Target, the NusA-like transcription termination signal-binding factor of a Candidatus Woesearchaeota archaeon (possibly a single domain of it): MTKILYDVETIKFSTFFESFTKAKVKDCFKEDSLIVFVVDQGMLAKAIGKQGINIKNISEKLKKRIKVMEFNPDITKFVKKSLYPVKNVDVEFKDSIVYIHCPDTKTKGLVYGRDRERLKSLKSLVKRYFKIEDIIVD

Starting design, a 75-residue minibinder: MPPELHITVRGDKVKASVEINGIEHIVYMSKKDTDVLRYLIKKFDIVPVVVDGKVSVKTRENPKYVEETLKYIQQ

In silico complex, binder last:
């Protein structure tokens, strides 16, 4: 059974983010030195602001690098967009397993990241919202 | 039926948890963090229930009971 532990600081970041951008936040969590905001479907443009002005202002106020992503209830669309800027992958969900089909070894390496860091982060992210067994890169 | 936010209070420490779609969401906070509880109740549209307290408060549409629950926890 998956358990998600929130801390008070990230909840307060979410409150600030919503107040500043007027975009509804689904989730906030820390990833290394980065603060990630997952906004509700349809809120991404509002959250970012014109030319990323909201991102810049919030990052300056919090003194932290931030990332904003949009939740999508369709797991394949969510995973594919979560892989930005990697674009040339095909994502399939079958039998509780997410398959990321890469066209070449370079793309596969980008999806894995150094020491498989990116794939580990992606698995953690997806498991926050979806019941899956694994993510397989081929 | 909306999920229940289970609130356990021990001294100055508060644990809040809710199960949504088979996933348990947990936060540990102090009694001073009432803004956090208010945000969680609104965000998840959930009913607060004090599990280890002497009073069980359950409401879906009465903000007065939410405020009374928060005041009780802060004592």
């Amino acid at each position: 059974m998956t358990k998600i532990l929130y801390d008070v600081e990230t909840i307060k970041f979410s409150t600030f983010f919503e107040s500043f951008t007027k975009a509804k936040v689904k989730d906030c969590f820390k990833e290394d030195s980065l603060i990630v905001f997952v906004v509700d479907q349809g809120m991404l443009a509002k959250a970012i602001g014109k030319q990323g002005i909201n991102i810049k202002n919030i990052s300056e106020k919090l003194k932290k690098r931030i990332k904003v992503m949009e939740f999508n209830p369709d797991i394949t669309k969510f995973v594919k967009k979560s892989l930005y800027p990697v674009k040339n992958v095909d994502v399939e969900f079958k039998d509780s397993i997410v398959y990321i089909h890469c066209p070449d070894t370079k793309t596969k390496g980008l999806v894995y990241g150094r020491d498989r860091e990116r794939l580990k982060s992606l698995k953690s992210l997806v498991k926050r919202y979806f019941k899956i067994e694994d993510i397989i890169v081929d | 039926m909306p999920p229940e936010l289970h609130i356990t209070v021990r001294g100055d420490k508060v644990k809040a948890s809710v199960e949504i779609n088979g996933i348990e969401h947990i936060v540990y906070m102090s009694k001073k963090d009432t803004d956090v509880l208010r945000y969680l109740i609104k965000k998840f549209d959930i009913v607060p229930v004090v599990v280890d307290g002497k009073v069980s408060v359950k409401t879906r549409e009465n903000p007065k009971y939410v405020e009374e629950t928060l005041k009780y926890i802060q004592q």

The site is the target's N-terminal strand and the helix that follows it. The binder's third strand pairs with that strand, E24 and I26 making backbone hydrogen bonds to target T2, I4 and Y6. From the binder's first helix, V36, Y39 and L40 gather around target I11. All structures and outcomes here are computed, with each mutation's effect inferred from a predicted complex rather than measured. Each variant is compared with the parent, the best design so far, and every mutation is in the binder.

H25R+L40I is predicted to strengthen binding. On the pairing strand, R25 keeps the histidine's packing and hydrogen bond with target Y6, and also reaches the backbone of target R128. I40, in the helix, only grazes target I11, where leucine packed against it. Binder K43 gains a salt bridge to target E18, while binder D33 loses one to target K12. Arginine's longer reach is a plausible cause, though the mutations are not separated. This variant becomes the parent.

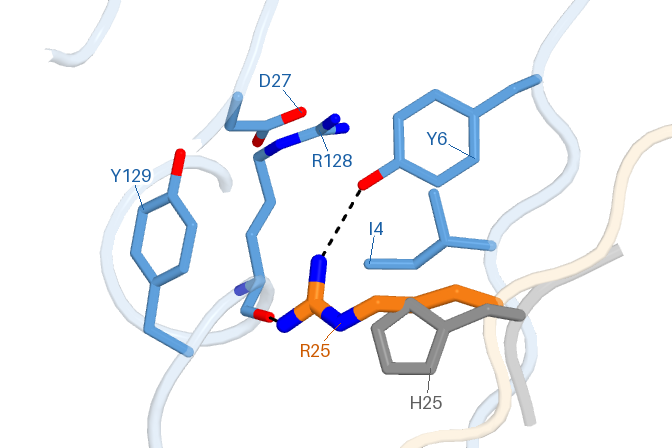
H25R near target Y6, D27 and R128, with the old side chain gray, the new one orange and target residues blue. The close-ups each come from a single predicted structure, whose polar contacts are dashed; the discussion ignores those that don't recur across predictions.

Y28K+K43Y scores far below the parent and yields no reliable complex. In the parent, strand residue Y28 lies against target L5, and helix residue K43 bonds to target E18 and the backbone of target V25. Putting a charge beside a leucine and removing one beside a glutamate could each be costly.

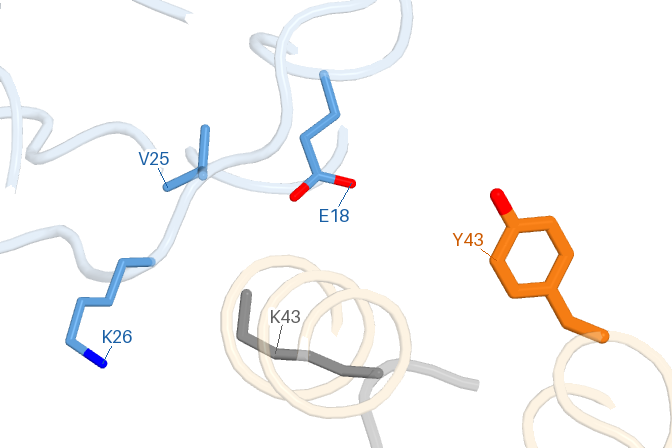
K43Y laid onto the parent's pose, near target E18, V25 and K26.

N21Y+K43E is a much poorer predicted binder, again without a dependable pose. Loop residue N21 only brushes target Y129 and K131 in the parent, and tyrosine may be too bulky there. Glutamate at 43 would turn the attraction to target E18 into repulsion.

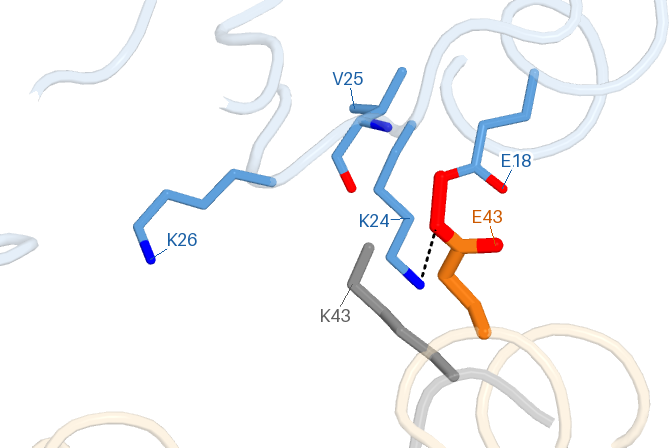
K43E with target E18, K24, V25 and K26.

Y39H underperforms in silico. The tyrosine lies along the target helix, against I11, S14, T15 and E18, and hydrogen-bonds to E18. Histidine retains only the contact with T15, which suggests that this surface needs the larger ring, its hydroxyl or both. The parent stays.

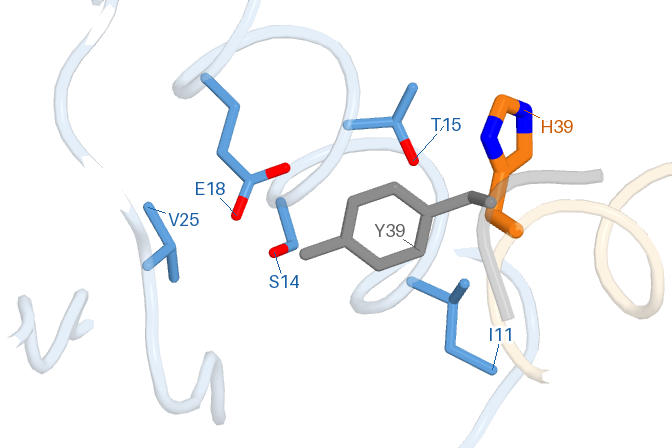
Y39H beside target I11, S14, T15 and E18.

K64D scores above the parent and is carried forward. Neither side chain at this loop position makes a lasting contact with the target, so the interface offers no explanation. An effect on the binder's own fold or overall charge is possible.

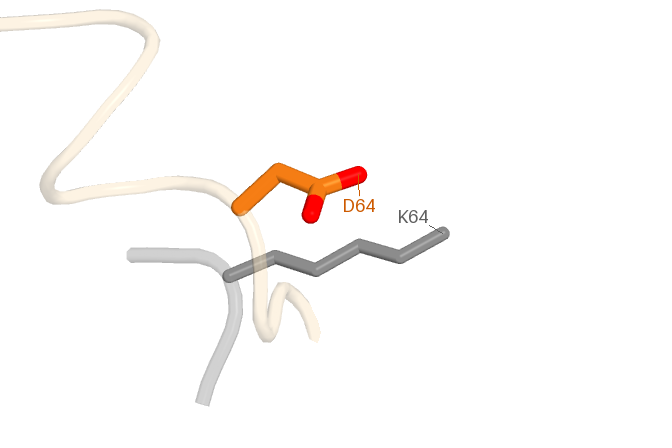
K64D, with no target residue near enough to draw.

R10K is predicted to weaken binding and is dropped. The swap preserves the charge on the binder's first strand, and neither residue steadily touches the target. The contacts leave this loss unexplained.

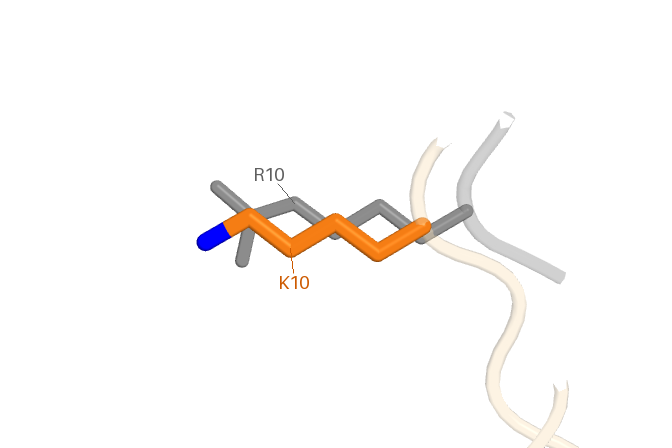
R10K, with no target residue within drawing range.

I23W+E24D falls far below the parent's score. At the start of the pairing strand, I23 nestles among target T2, I4 and Y129. Tryptophan keeps T2 and I4 but exchanges Y129 for target K3 and K127. D24 preserves the backbone pairing yet no longer rests against target M1 and K3. An oversized ring or a shortened acid could account for the drop.

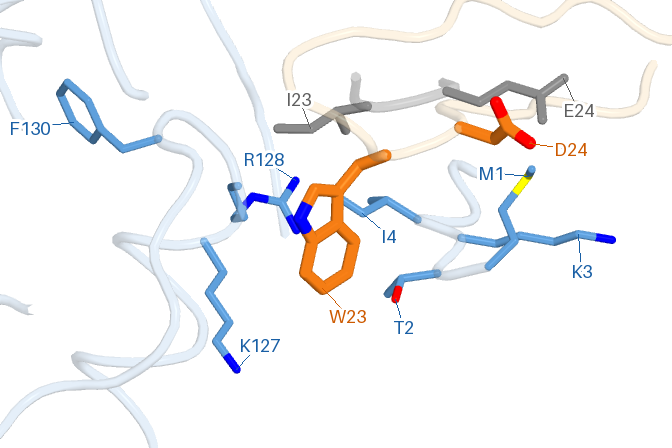
I23W and E24D near target M1 to I4, K127 and R128.

I23V+K43E underperforms by a wide margin in silico. Valine still meets target T2 and I4 but falls short of Y129. E43 gives up the hydrogen bond to the backbone of target V25 and finds a salt bridge with target K24, while sitting close to the like-charged target E18. The new bridge apparently cannot offset the other changes.

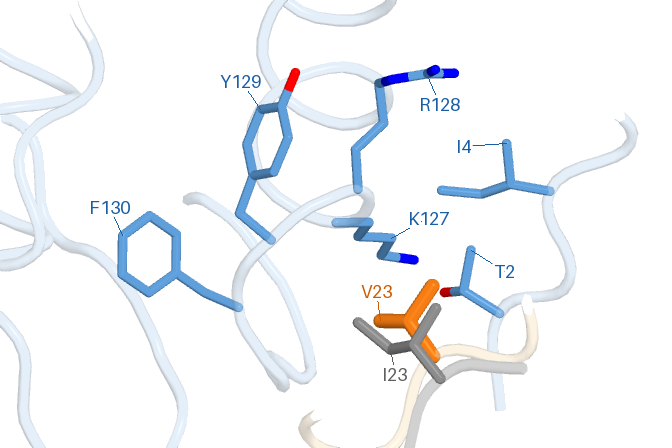
I23V with target T2, I4 and Y129.

M29A is predicted to weaken binding sharply. This strand position has only marginal contact with target V8, before and after. Farther along the strand, however, binder R25 loses its hydrogen bond to target Y6. Methionine may support the binder's own packing and so keep the strand in place, although the contacts cannot establish that.

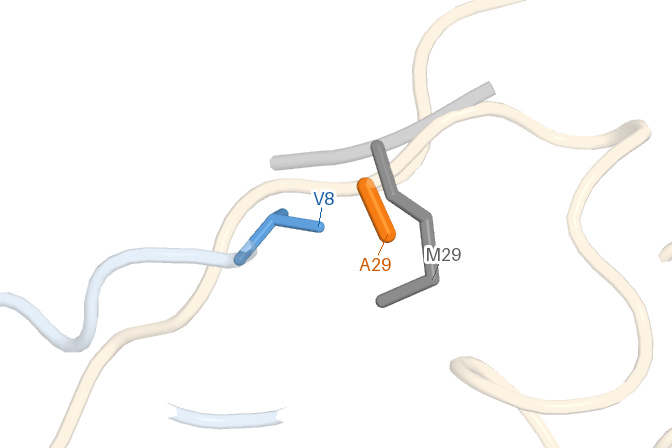
M29A beside target V8.

E24D+R25L scores far worse than the parent, and the model finds no convincing placement for it. The shorter aspartate may lose the glutamate's packing on target M1 and K3. Leucine has no side-chain donor to replace the arginine's hydrogen bonds to target Y6 and the R128 backbone.

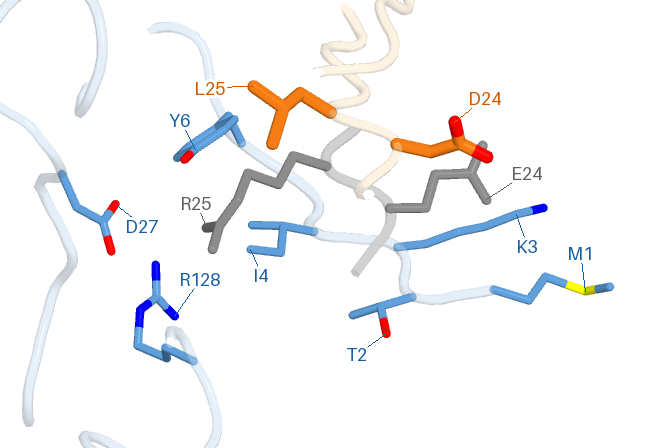
E24D and R25L with target M1, K3, Y6 and R128.

I26V+Y39L is a far poorer predicted binder. V26 retains the backbone bonds to target I4 and Y6 and the packing on L5. L39, like histidine earlier, holds only target T15 and lacks the hydrogen bond to E18. The visible damage is thus at 39, though a contribution from valine cannot be excluded.

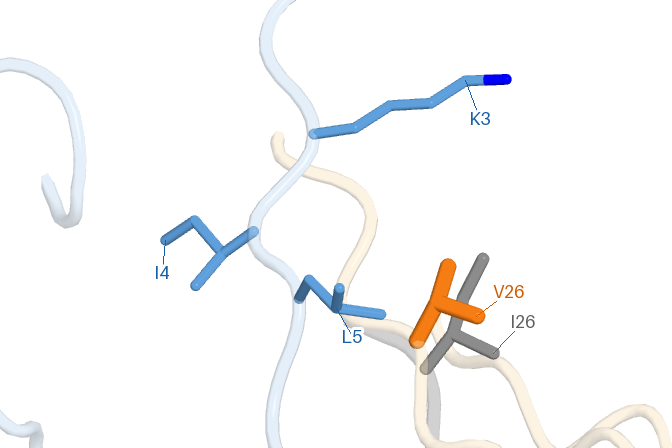
I26V against target K3, I4 and L5.

G22W+E24W underperforms heavily in silico. W22, in the loop before the pairing strand, picks up target K131, while W24 keeps the backbone pairing and the packing on target M1 and K3. The contacts do not explain the decline. The loop may need glycine's flexibility, or the acid may suit the neighborhood of target K3.

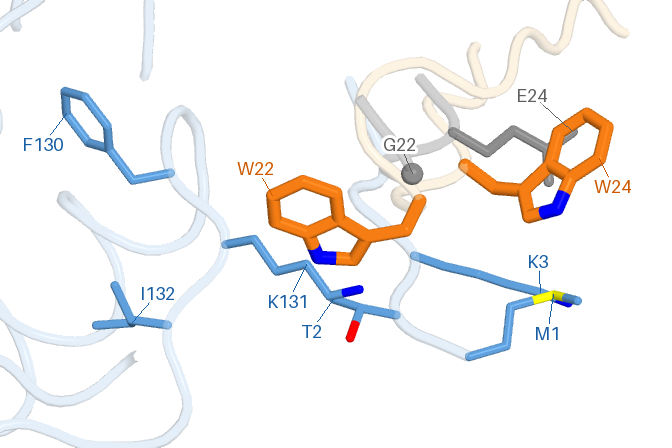
G22W and E24W near target M1, K3 and K131.

I26A+Y39E is predicted to weaken binding greatly. Alanine keeps the strand's backbone bonds but no longer reaches target L5. E39 hardly meets target T15 and loses the tyrosine's other contacts, while adding negative charge to a region that holds target E18. Packing is lost on both strand and helix, and either loss could matter.

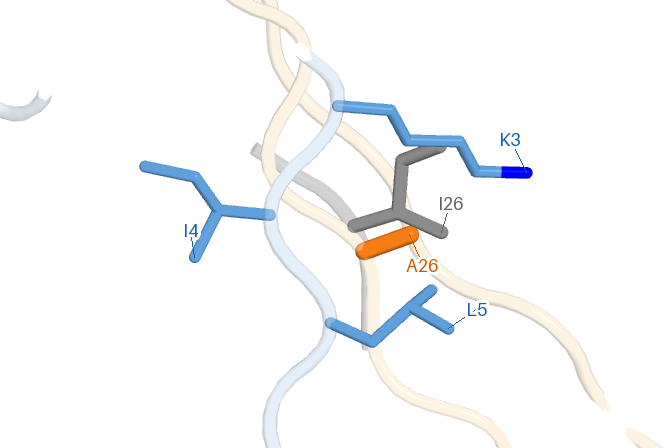
I26A alongside target K3, I4 and L5.

E19Q+R25Q scores far below the parent. On the binder's second strand, Q19 rests on target M1 as glutamate did. Q25 still lies against target Y6 but loses the packing on I4 and the hydrogen bonds to Y6 and the R128 backbone. This points to position 25, although the lost charge at 19 may also count.

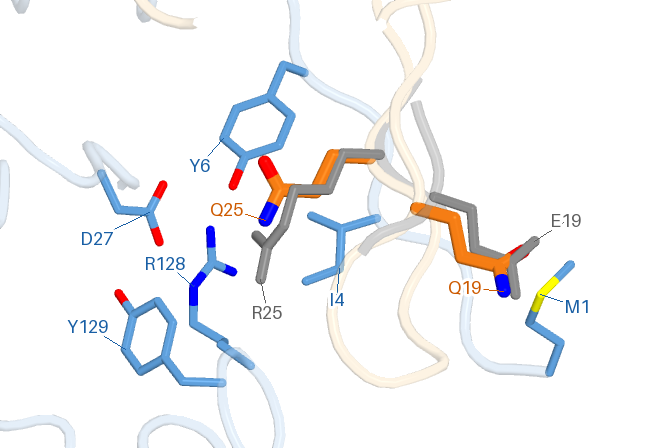
E19Q and R25Q with target M1, I4, Y6 and R128.

E19R+R25W is a much poorer predicted binder, with no trustworthy pose. R19 reverses the charge beside target M1. The rigid tryptophan at 25 probably cannot follow the arginine's path past target Y6 to the R128 backbone. Their separate effects are unknown.

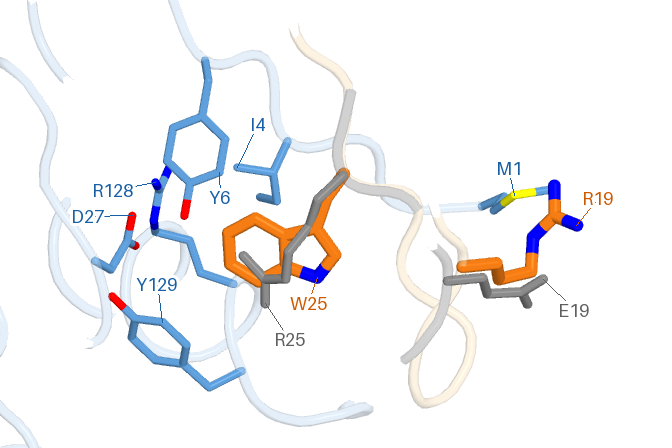
E19R and R25W near target M1, Y6 and R128.

D45E scores about level with the parent, which is retained. The mutation lengthens a loop side chain without changing its charge, and neither form has a persistent target contact.

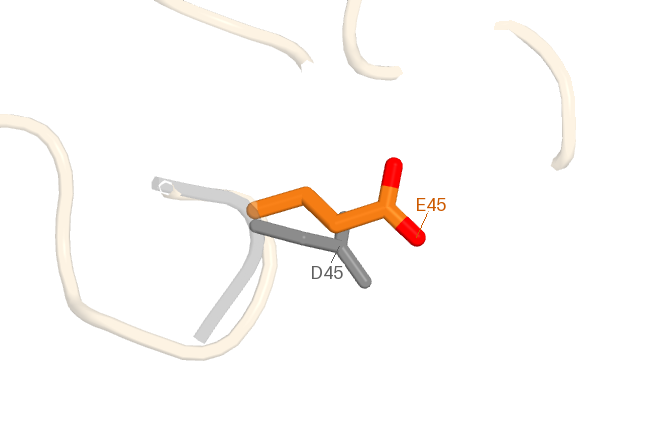
D45E, with no target residue close enough to show.

M1D+S56A outperforms the parent in silico and replaces it. Neither the binder's N-terminal residue nor position 56, on its fifth strand, steadily contacts the target before or after. The gain is presumably indirect and cannot be assigned to either mutation.

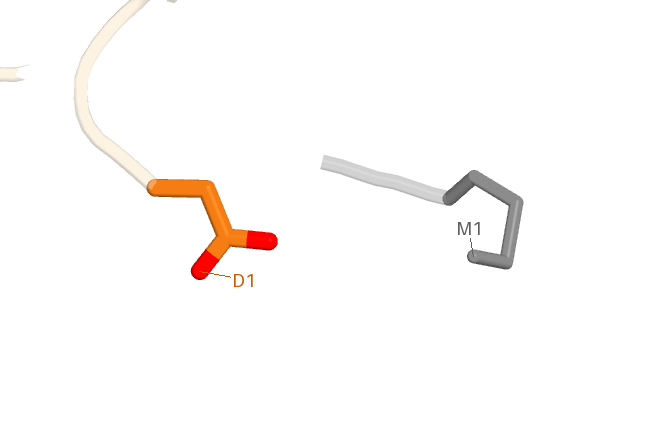
M1D with the old binder laid onto the new pose and no target residue near enough to draw.

T8N+D33N is predicted to weaken binding substantially and is discarded. Position 8, on the binder's first strand, makes no lasting target contact. In the loop before the helix, N33 packs against target V8, which aspartate only skimmed. That closer contact does not explain the loss, which may instead reflect the removed charge or a disturbed binder fold.

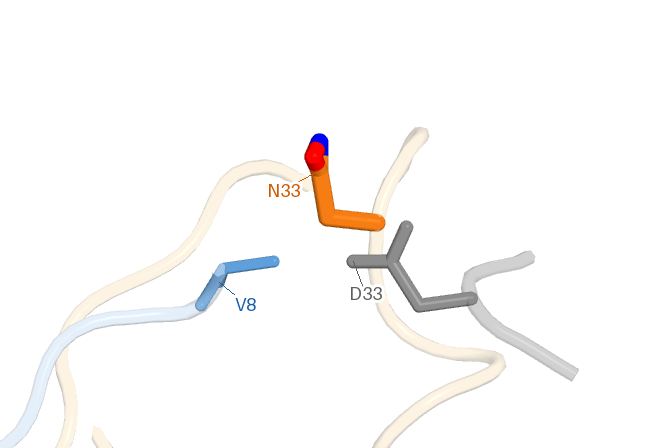
D33N next to target V8.

The best design carries M1D+H25R+L40I+S56A+K64D. It scores far above the starting design, and its interface is predicted with confidence.

Final sequence: DPPELHITVRGDKVKASVEINGIERIVYMSKKDTDVLRYIIKKFDIVPVVVDGKVAVKTRENPDYVEETLKYIQQ

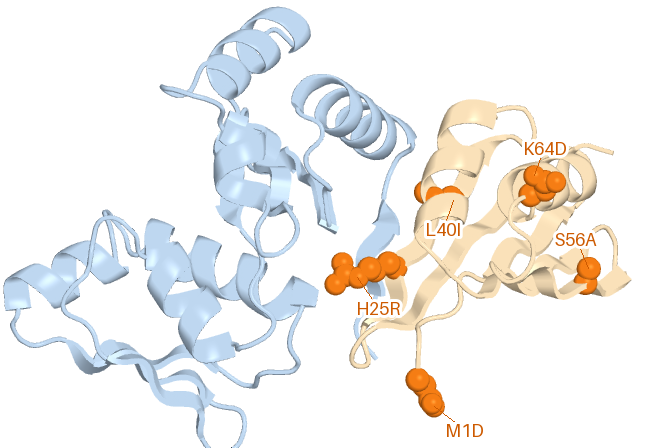
The final complex, with the target pale blue, the binder pale orange and side chains that differ from the start as orange spheres.

For this target, the predictions favor a binder strand that pairs with target T2, I4 and Y6 through the backbone of positions 24 and 26. Pairing alone is insufficient, since several much poorer variants keep it. The favored strand has a medium-sized hydrophobe, I23, among target T2, I4 and Y129, glutamate at 24 beside target K3, I26 and Y28 on target L5, and V27 on target Y6 and I11. Position 25 appears to suit a long hydrogen-bond donor: in the final model, arginine bonds to target Y6 and the R128 backbone and forms a salt bridge with target D27, despite the nearby positive charge of R128. Most of these preferences rest on paired mutations or on contacts alone.

Against the target helix, the predictions favor hydrophobic V36 and I40 at target I11, tyrosine at 39 spanning target I11 to E18, and lysine at 43 near target E18. Y39 has the most direct support, because replacing it alone with histidine lowers the score. The models argue against smaller side chains at 39, an acid at 43, tryptophan at 22 to 25 in the combinations tried, and trimming M29 to alanine. Positions away from the interface also move the score in both directions, so the absence of a target contact does not make a residue free to change.